# A nanobody against a helix and strand of ribosomal protein bS6

The site on small ribosomal subunit protein bS6 from Verrucomicrobiota posed a mixed chemical problem. A helix presented polar and nonpolar groups side by side, while the neighboring strand interspersed valines with charged residues and offered backbone groups for hydrogen bonding. A binder had to cover the nonpolar surface without stranding the polar groups.

Target sequence: MKTRNYSATIVIDPSGSEGSSNEMIPKLTEAIAQSDGEVNKVVELGQHDFAYPIKKNFTKGTYLQFEITGSPDTPGKIKEKLRLEKKVDRILIECSN

Starting nanobody (VHH): QVQLVESGGGLVQAGGSLRLSCAASGAYFSVKAMTWFRQAPGKEREFVAAVLTSIDSTTYLPSVKGRFTISRDNAKNTVYLQMSSLKPEDTAVYYCGGTRIYYTKDPKDYDYWGQGTQVTVSS

Predicted complex (target, then binder):
């Protein structure tokens, strides 16, 4: 079984009670686990306004960085699992080695 | 500065139960997660369970999930590890760690450590 280390930057909508890091981190961690990934570290990088908001009521984001061990298929599975999550604006996944 | 003191370790027979406590003092508000690690002789510290300080969000080492429960009492600044169905392979020194990162299994990311409490599970 081949393993890979990934860094996933997930940008979430901080609006309302559902958008807090406390609420979203467990949810995102479970989604990653269901995508054949093991979360090893989660860091809140900060909250920033978008220069070019995509959604009208989603004008700023909280940036979360996840360090993940998974399979070569894990990035695609994460993106598919989170595709319809309204609180998730952007997902950038890089192989960290 | 946060100081952590573990207690509740001891000798117990396989199948038994123990409850570990980790009392925190000092600037606890800066800690995002409280985590139990364990270290068996000749091995590196191993993540066991973590809980966030602001919400009941918990994560467990797969081999202890369903047997161990981490919990917190923020009024007492104390984190507990309820251990059940103990096995000889659970024998280790158990350490409480505090971190300013929302979650990490890497001991190097922990700013605060207790001195440890020995758990010995006899067969």
């Amino acid at each position: 079984m081949k393993t890979r280390n990934y860094s996933a930057t997930i940008v979430i909508d901080p609006s309302g009670s559902e958008g807090s890091s406390n609420e979203m981190i467990p949810k995102l961690t479970e989604a990653i686990a269901q995508s054949d990934g093991e979360v090893n570290k989660v860091v809140e990088l900060g909250q920033h306004d978008f220069a070019y908001p995509i959604k009208k009521n989603f004008t700023k984001g909280t940036y979360l960085q996840f360090e993940i061990t998974g399979s070569p298929d894990t990035p695609g599975k994460i993106k598919e699992k989170l595709r319809l999550e309204k609180k998730v604006d952007r997902i950038l996944i890089e192989c960290s080695n | 500065q946060v100081q952590l003191v573990e207690s509740g370790g001891g000798l117990v027979q396989a199948g038994g139960s123990l409850r570990l406590s980790c009392a925190a003092s000092g600037a606890y508000f800066s800690v995002k997660a409280m985590t139990w690690f364990r270290q068996a002789p000749g091995k590196e510290r191993e993540f066991v369970a973590a809980v966030l300080t602001s919400i009941d969000s918990t994560t467990y080492l797969p081999s202890v999930k369903g047997r161990f429960t981490i919990s917190r009492d923020n009024a007492k600044n104390t984190v507990y590890l309820q251990m059940s169905s103990l096995k000889p392979e659970d024998t280790a020194v158990y350490y409480c760690g505090g971190t300013r990162i929302y979650y990490t299994k890497d001991p190097k990311d922990y700013d605060y450590w207790g001195q440890g409490t020995q758990v010995t599970v006899s067969s």

Residues were numbered sequentially along each chain, not by an antibody scheme. All structures and effects on binding came from computational prediction, and none was measured.

In the starting model, the binder's CDR2 loop met the target helix at N22 and P26. Its CDR3 loop ran along the target strand from E38 to E44, forming backbone hydrogen bonds with N40 and V42. All mutations were in the binder, and each variant was made from, and compared with, the best design so far.

## Around target K41 and the helix

D109G was expected to weaken the complex. Binder D109, in CDR3, had formed a salt bridge with target K41, and with glycine there the model found no reliable binding mode. Removing the lysine's charge partner was a likely cause, although glycine may also have loosened the loop.

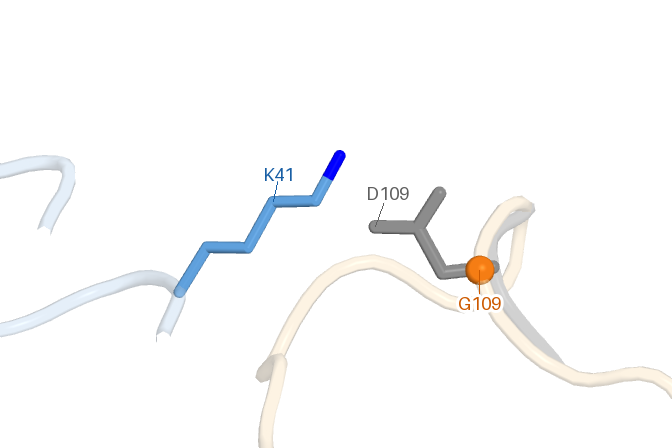
D109G near target K41, with the old side chain in gray, the new one in orange and target residues in blue. Here and below, any dashes link polar atoms that lie close in one sampled model; the text follows the consensus of the predictions, so the two can differ.

S57L/T104S stabilized the predicted complex and became the best design so far. In CDR2, S57 had rested against target P26, whereas leucine grazed I25 and T29 on the helix. In CDR3, S104 lay against target K41 as threonine had. These modest changes neither explained the gain nor showed which mutation produced it.

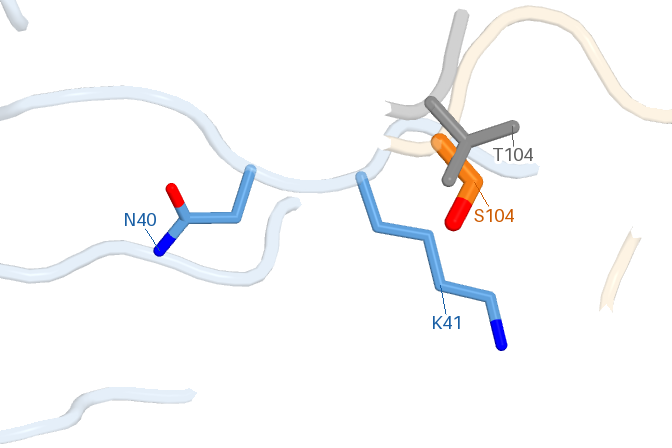
T104S beside target N40 and K41.

With I101L included, the binder was predicted to underperform the best design so far. I101, in CDR3, had packed against target K41 and V43, and the leucine variant could not be placed with confidence. Because the two residues are equally large and similarly hydrophobic, the shape of the side chain probably mattered.

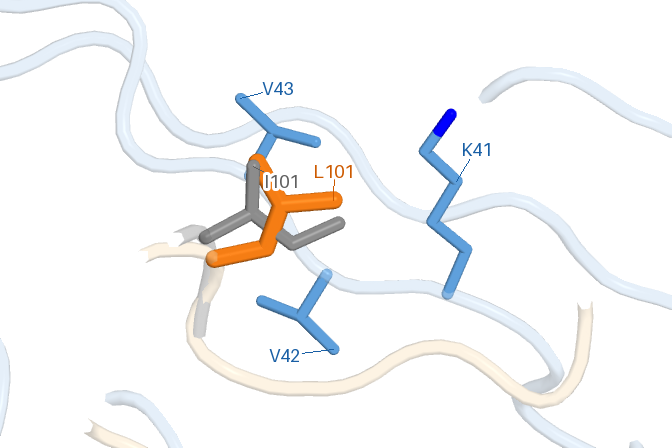
I101L beside target K41, V42 and V43.

## CDR3 along the strand, with CDR2 alongside

I55L/Y103Q was expected to weaken the complex greatly. I55, in CDR2, had touched target N22 and P26, while Y103 had covered target V39 through V42 and shared a backbone hydrogen bond with V42. The variant's position was uncertain. Glutamine lacks a ring's broad packing face, but the CDR2 change may also have contributed.

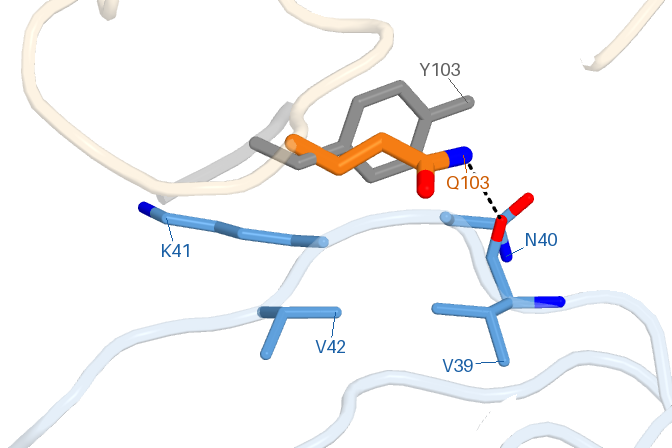
Y103Q along target V39, N40, K41 and V42.

S104I strongly destabilized the predicted complex. Serine had sat against target K41, between binder residues that hydrogen-bonded to the strand, and isoleucine left no dependable docking arrangement. Since threonine had been accommodated earlier, branching alone was an unlikely cause; greater bulk or loss of the hydroxyl was more plausible.

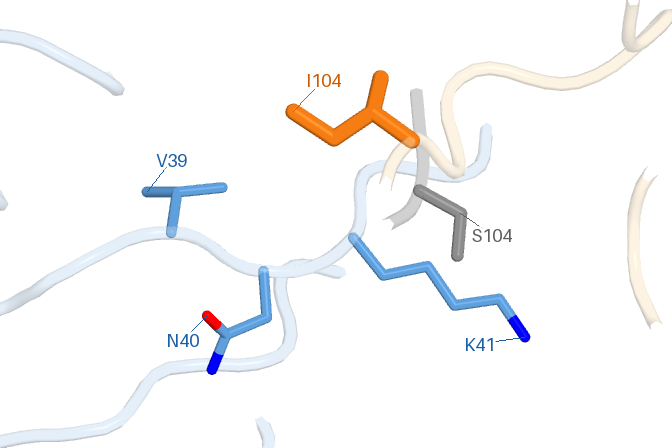
S104I laid onto the earlier design's pose, near target V39, N40 and K41.

A binder carrying S54T/Y102S was predicted to fall short of the best design so far. S54 had hydrogen-bonded to target N22, which threonine only brushed. Y102 had spanned helix and strand, packing against target S21, I25, V42 and E44 and hydrogen-bonding to N22. Serine retained only the packing and backbone hydrogen bond at V42. Either loss could have accounted for the decline.

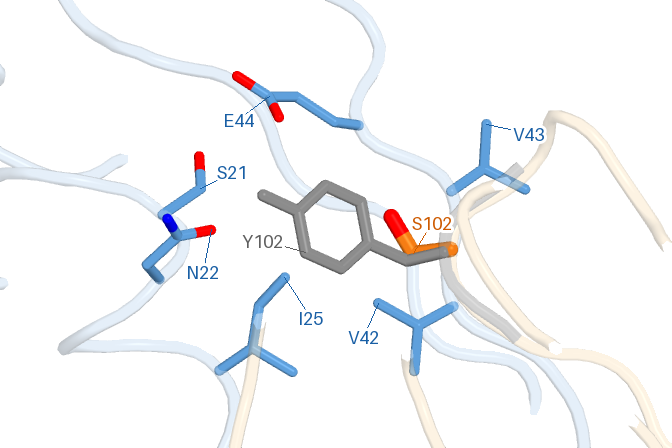
Y102S amid target S21, N22, I25, V42, V43 and E44.

I101A/K108N was expected to give a much weaker complex. I101 had covered target K41 and V43, whereas K108, also in CDR3, had made no consistent contact. The variant lacked a well-defined binding mode. Lost nonpolar packing at position 101 was the simpler explanation, though an indirect effect of K108N remained possible.

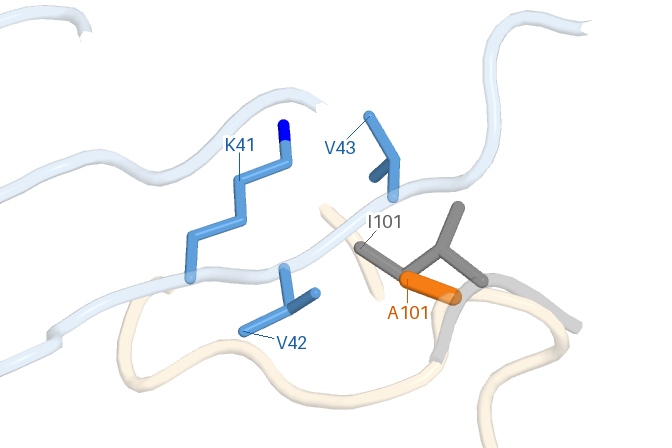
I101A near target K41, V42 and V43.

S104D markedly destabilized the modelled complex. The serine's contact with target K41 gave way to an uncertain placement, even though aspartate could in principle pair with lysine. A carboxylate may have been costly to strip of water so close to the strand, or may have repelled binder D109, which already engaged K41.

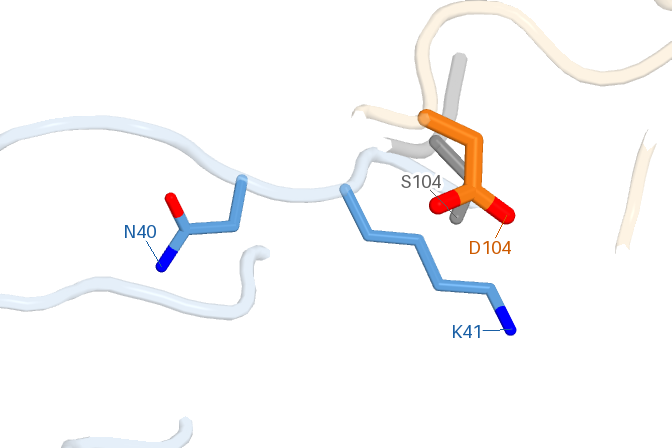
S104D beside target N40 and K41.

With I101M/Y102R, the binder was predicted to lag far behind the best design so far. The original pair had covered target K41 and V43 and bridged to the helix, but the variant could not be positioned reliably. Both replacements were more flexible, and arginine brought charge to the nonpolar surface of target I25 and V42, which may have outweighed any attraction to E44.

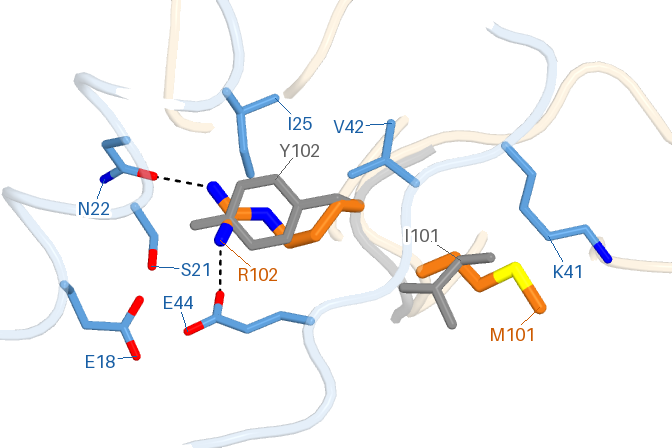
I101M/Y102R near target E18, S21, N22, I25, K41, V42 and E44.

## Target N22 and the charged strand residues

S54N/I101N was expected to weaken the complex substantially. S54 had supplied a hydrogen bond to target N22 and I101 had packed on K41 and V43; the variant gave no trustworthy arrangement. An amide at position 101 was probably a poor partner for valine and the lysine's hydrocarbon stem, but the two mutations were not separated.

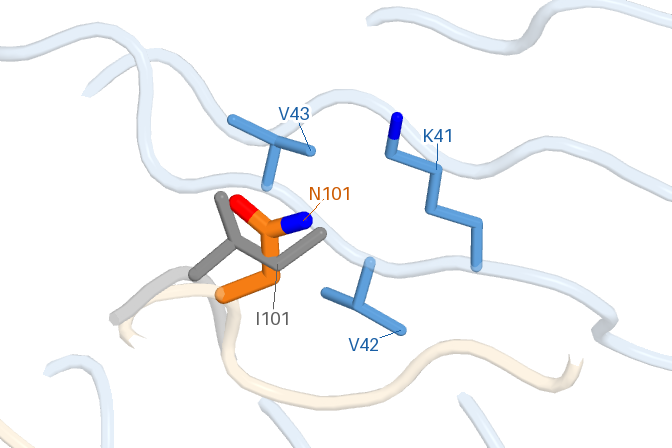
I101N near target K41, V42 and V43.

S54V/D109Y sharply destabilized the predicted complex and left its geometry unresolved. Valine could not replace the side-chain hydrogen bond from S54 to target N22, and tyrosine could not replace the salt bridge from D109 to target K41. The result was consistent with D109G, although the loss at position 54 may have added to it.

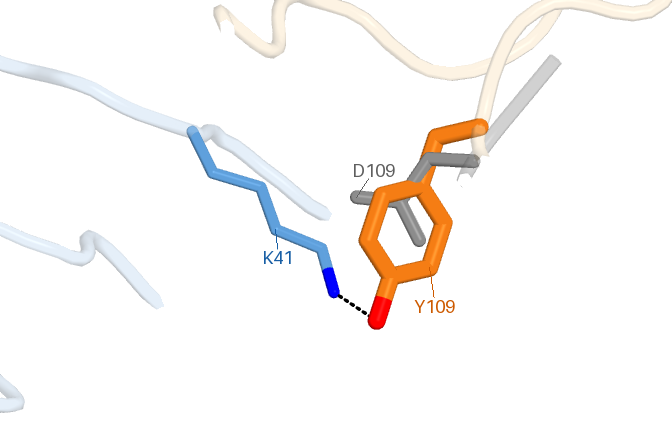
D109Y beside target K41.

As long as it carried S104L/K105E, the binder was predicted to do far worse than the best design so far. S104 had touched target K41, and K105 had formed a salt bridge with target E38 and a backbone hydrogen bond with N40. No clear binding mode emerged. Glutamate presumably repelled E38, while leucine may have crowded the strand.

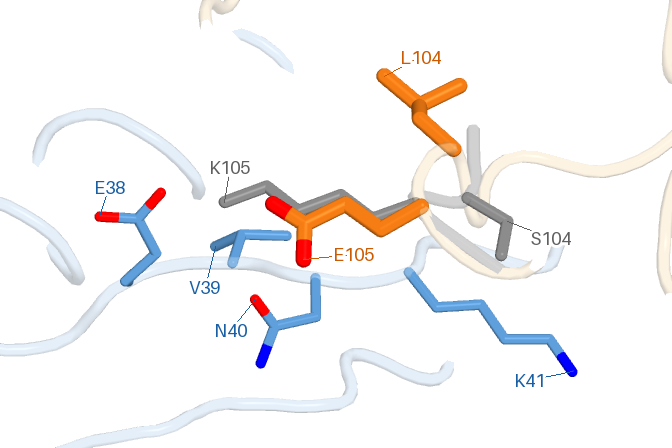
S104L/K105E laid onto the earlier design's pose, near target E38, V39, N40 and K41.

Y102K/S104Y was expected to weaken the complex severely, and the model could not settle on a placement. The variant removed the ring that had linked target I25 and V42 and put a ring in place of the small serine beside K41. Lost packing at one position and crowding at the other were both plausible.

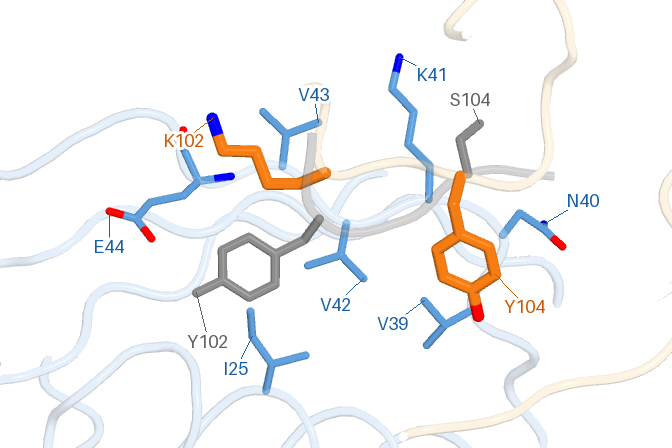
Y102K/S104Y laid onto the earlier design's pose, near target I25 and V39 through E44.

## The two loops across helix and strand

S54E stabilized the predicted complex and joined S57L/T104S in the best design so far. Glutamate hydrogen-bonded to target N22, as serine had. Its longer reach and charged acceptor group may have suited the asparagine amide better, although the contacts themselves showed no new partner.

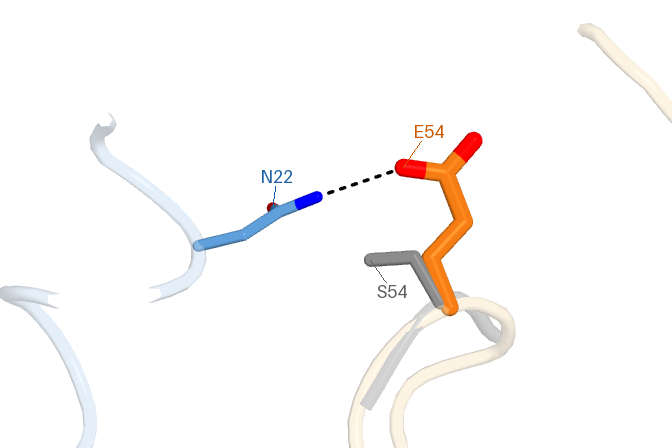
S54E beside target N22.

With L52Q/Y103F added, the binder was predicted to outperform the best design so far by a wide margin, and both mutations were carried forward. L52, in CDR2, had made no consistent contact, whereas glutamine lightly touched target I25, and binder I55 gained packing against that residue too. F103 preserved the tyrosine's coverage of target V39 through V42 and its backbone hydrogen bond, suggesting that the hydroxyl was dispensable. CDR2 may have settled better on the helix, but neither mutation was tested alone.

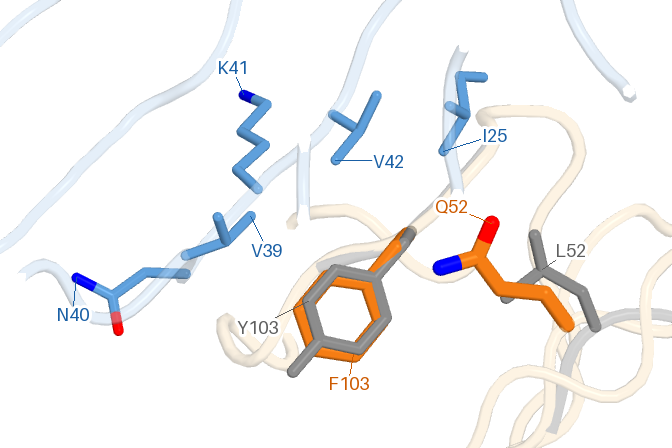
L52Q/Y103F near target I25, V39, N40, K41 and V42.

I101K/S104A was expected to weaken the complex considerably. K101 still packed against target K41 and V43, but placed a positive charge beside the target's lysine. A104 only skimmed N40 and K41, where serine had rested on K41. Binder I55, L57 and F103 also lost their contacts with target I25, T29 and K41, respectively, suggesting that the disturbance spread across both loops.

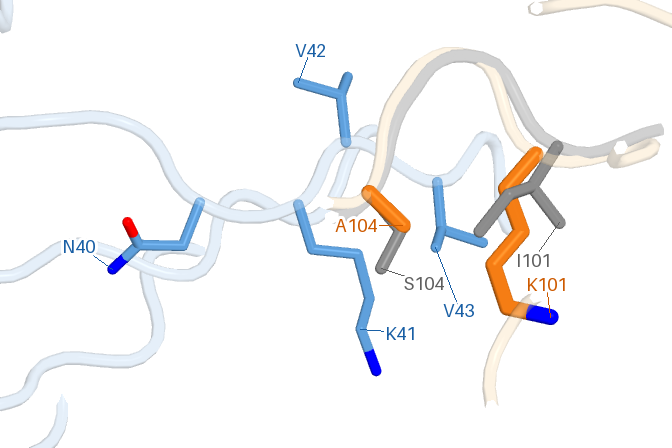
I101K/S104A near target N40, K41, V42 and V43.

## What the target favors in a binder

The best design overall combined L52Q, S54E, S57L, Y103F and T104S. Its interface was modelled with confidence, and its predicted binding was far better than that of the starting nanobody.

Final sequence: QVQLVESGGGLVQAGGSLRLSCAASGAYFSVKAMTWFRQAPGKEREFVAAVQTEIDLTTYLPSVKGRFTISRDNAKNTVYLQMSSLKPEDTAVYYCGGTRIYFSKDPKDYDYWGQGTQVTVSS

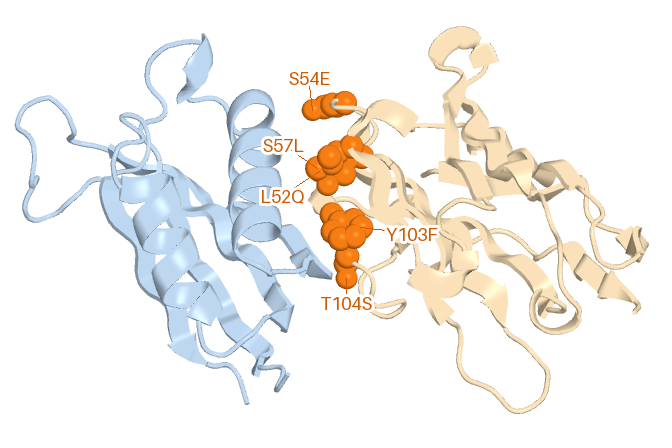
The final complex, with the target in pale blue, the binder in pale orange and side chains that differ from the start as orange spheres.

The predictions favored a CDR3 that paired with the target backbone at N40 and V42. Along it, they favored isoleucine at binder position 101 against target K41 and V43, tyrosine at 102 bridging helix and strand, and an aromatic ring at 103. Position 104 suited a small hydroxyl-bearing residue, while K105 and D109 complemented target E38 and K41. In CDR2, they favored glutamate at 54 for target N22, with I55 and L57 packing along the helix and Q52 beside I25. The preferences at 52, 55, 57, 102, 103 and 105 rested on paired mutations and were less certain.

The changes to avoid, according to the predictions, were replacing I101 even with leucine, introducing bulk or negative charge at 104, removing the rings at 102 or 103, and breaking either salt bridge.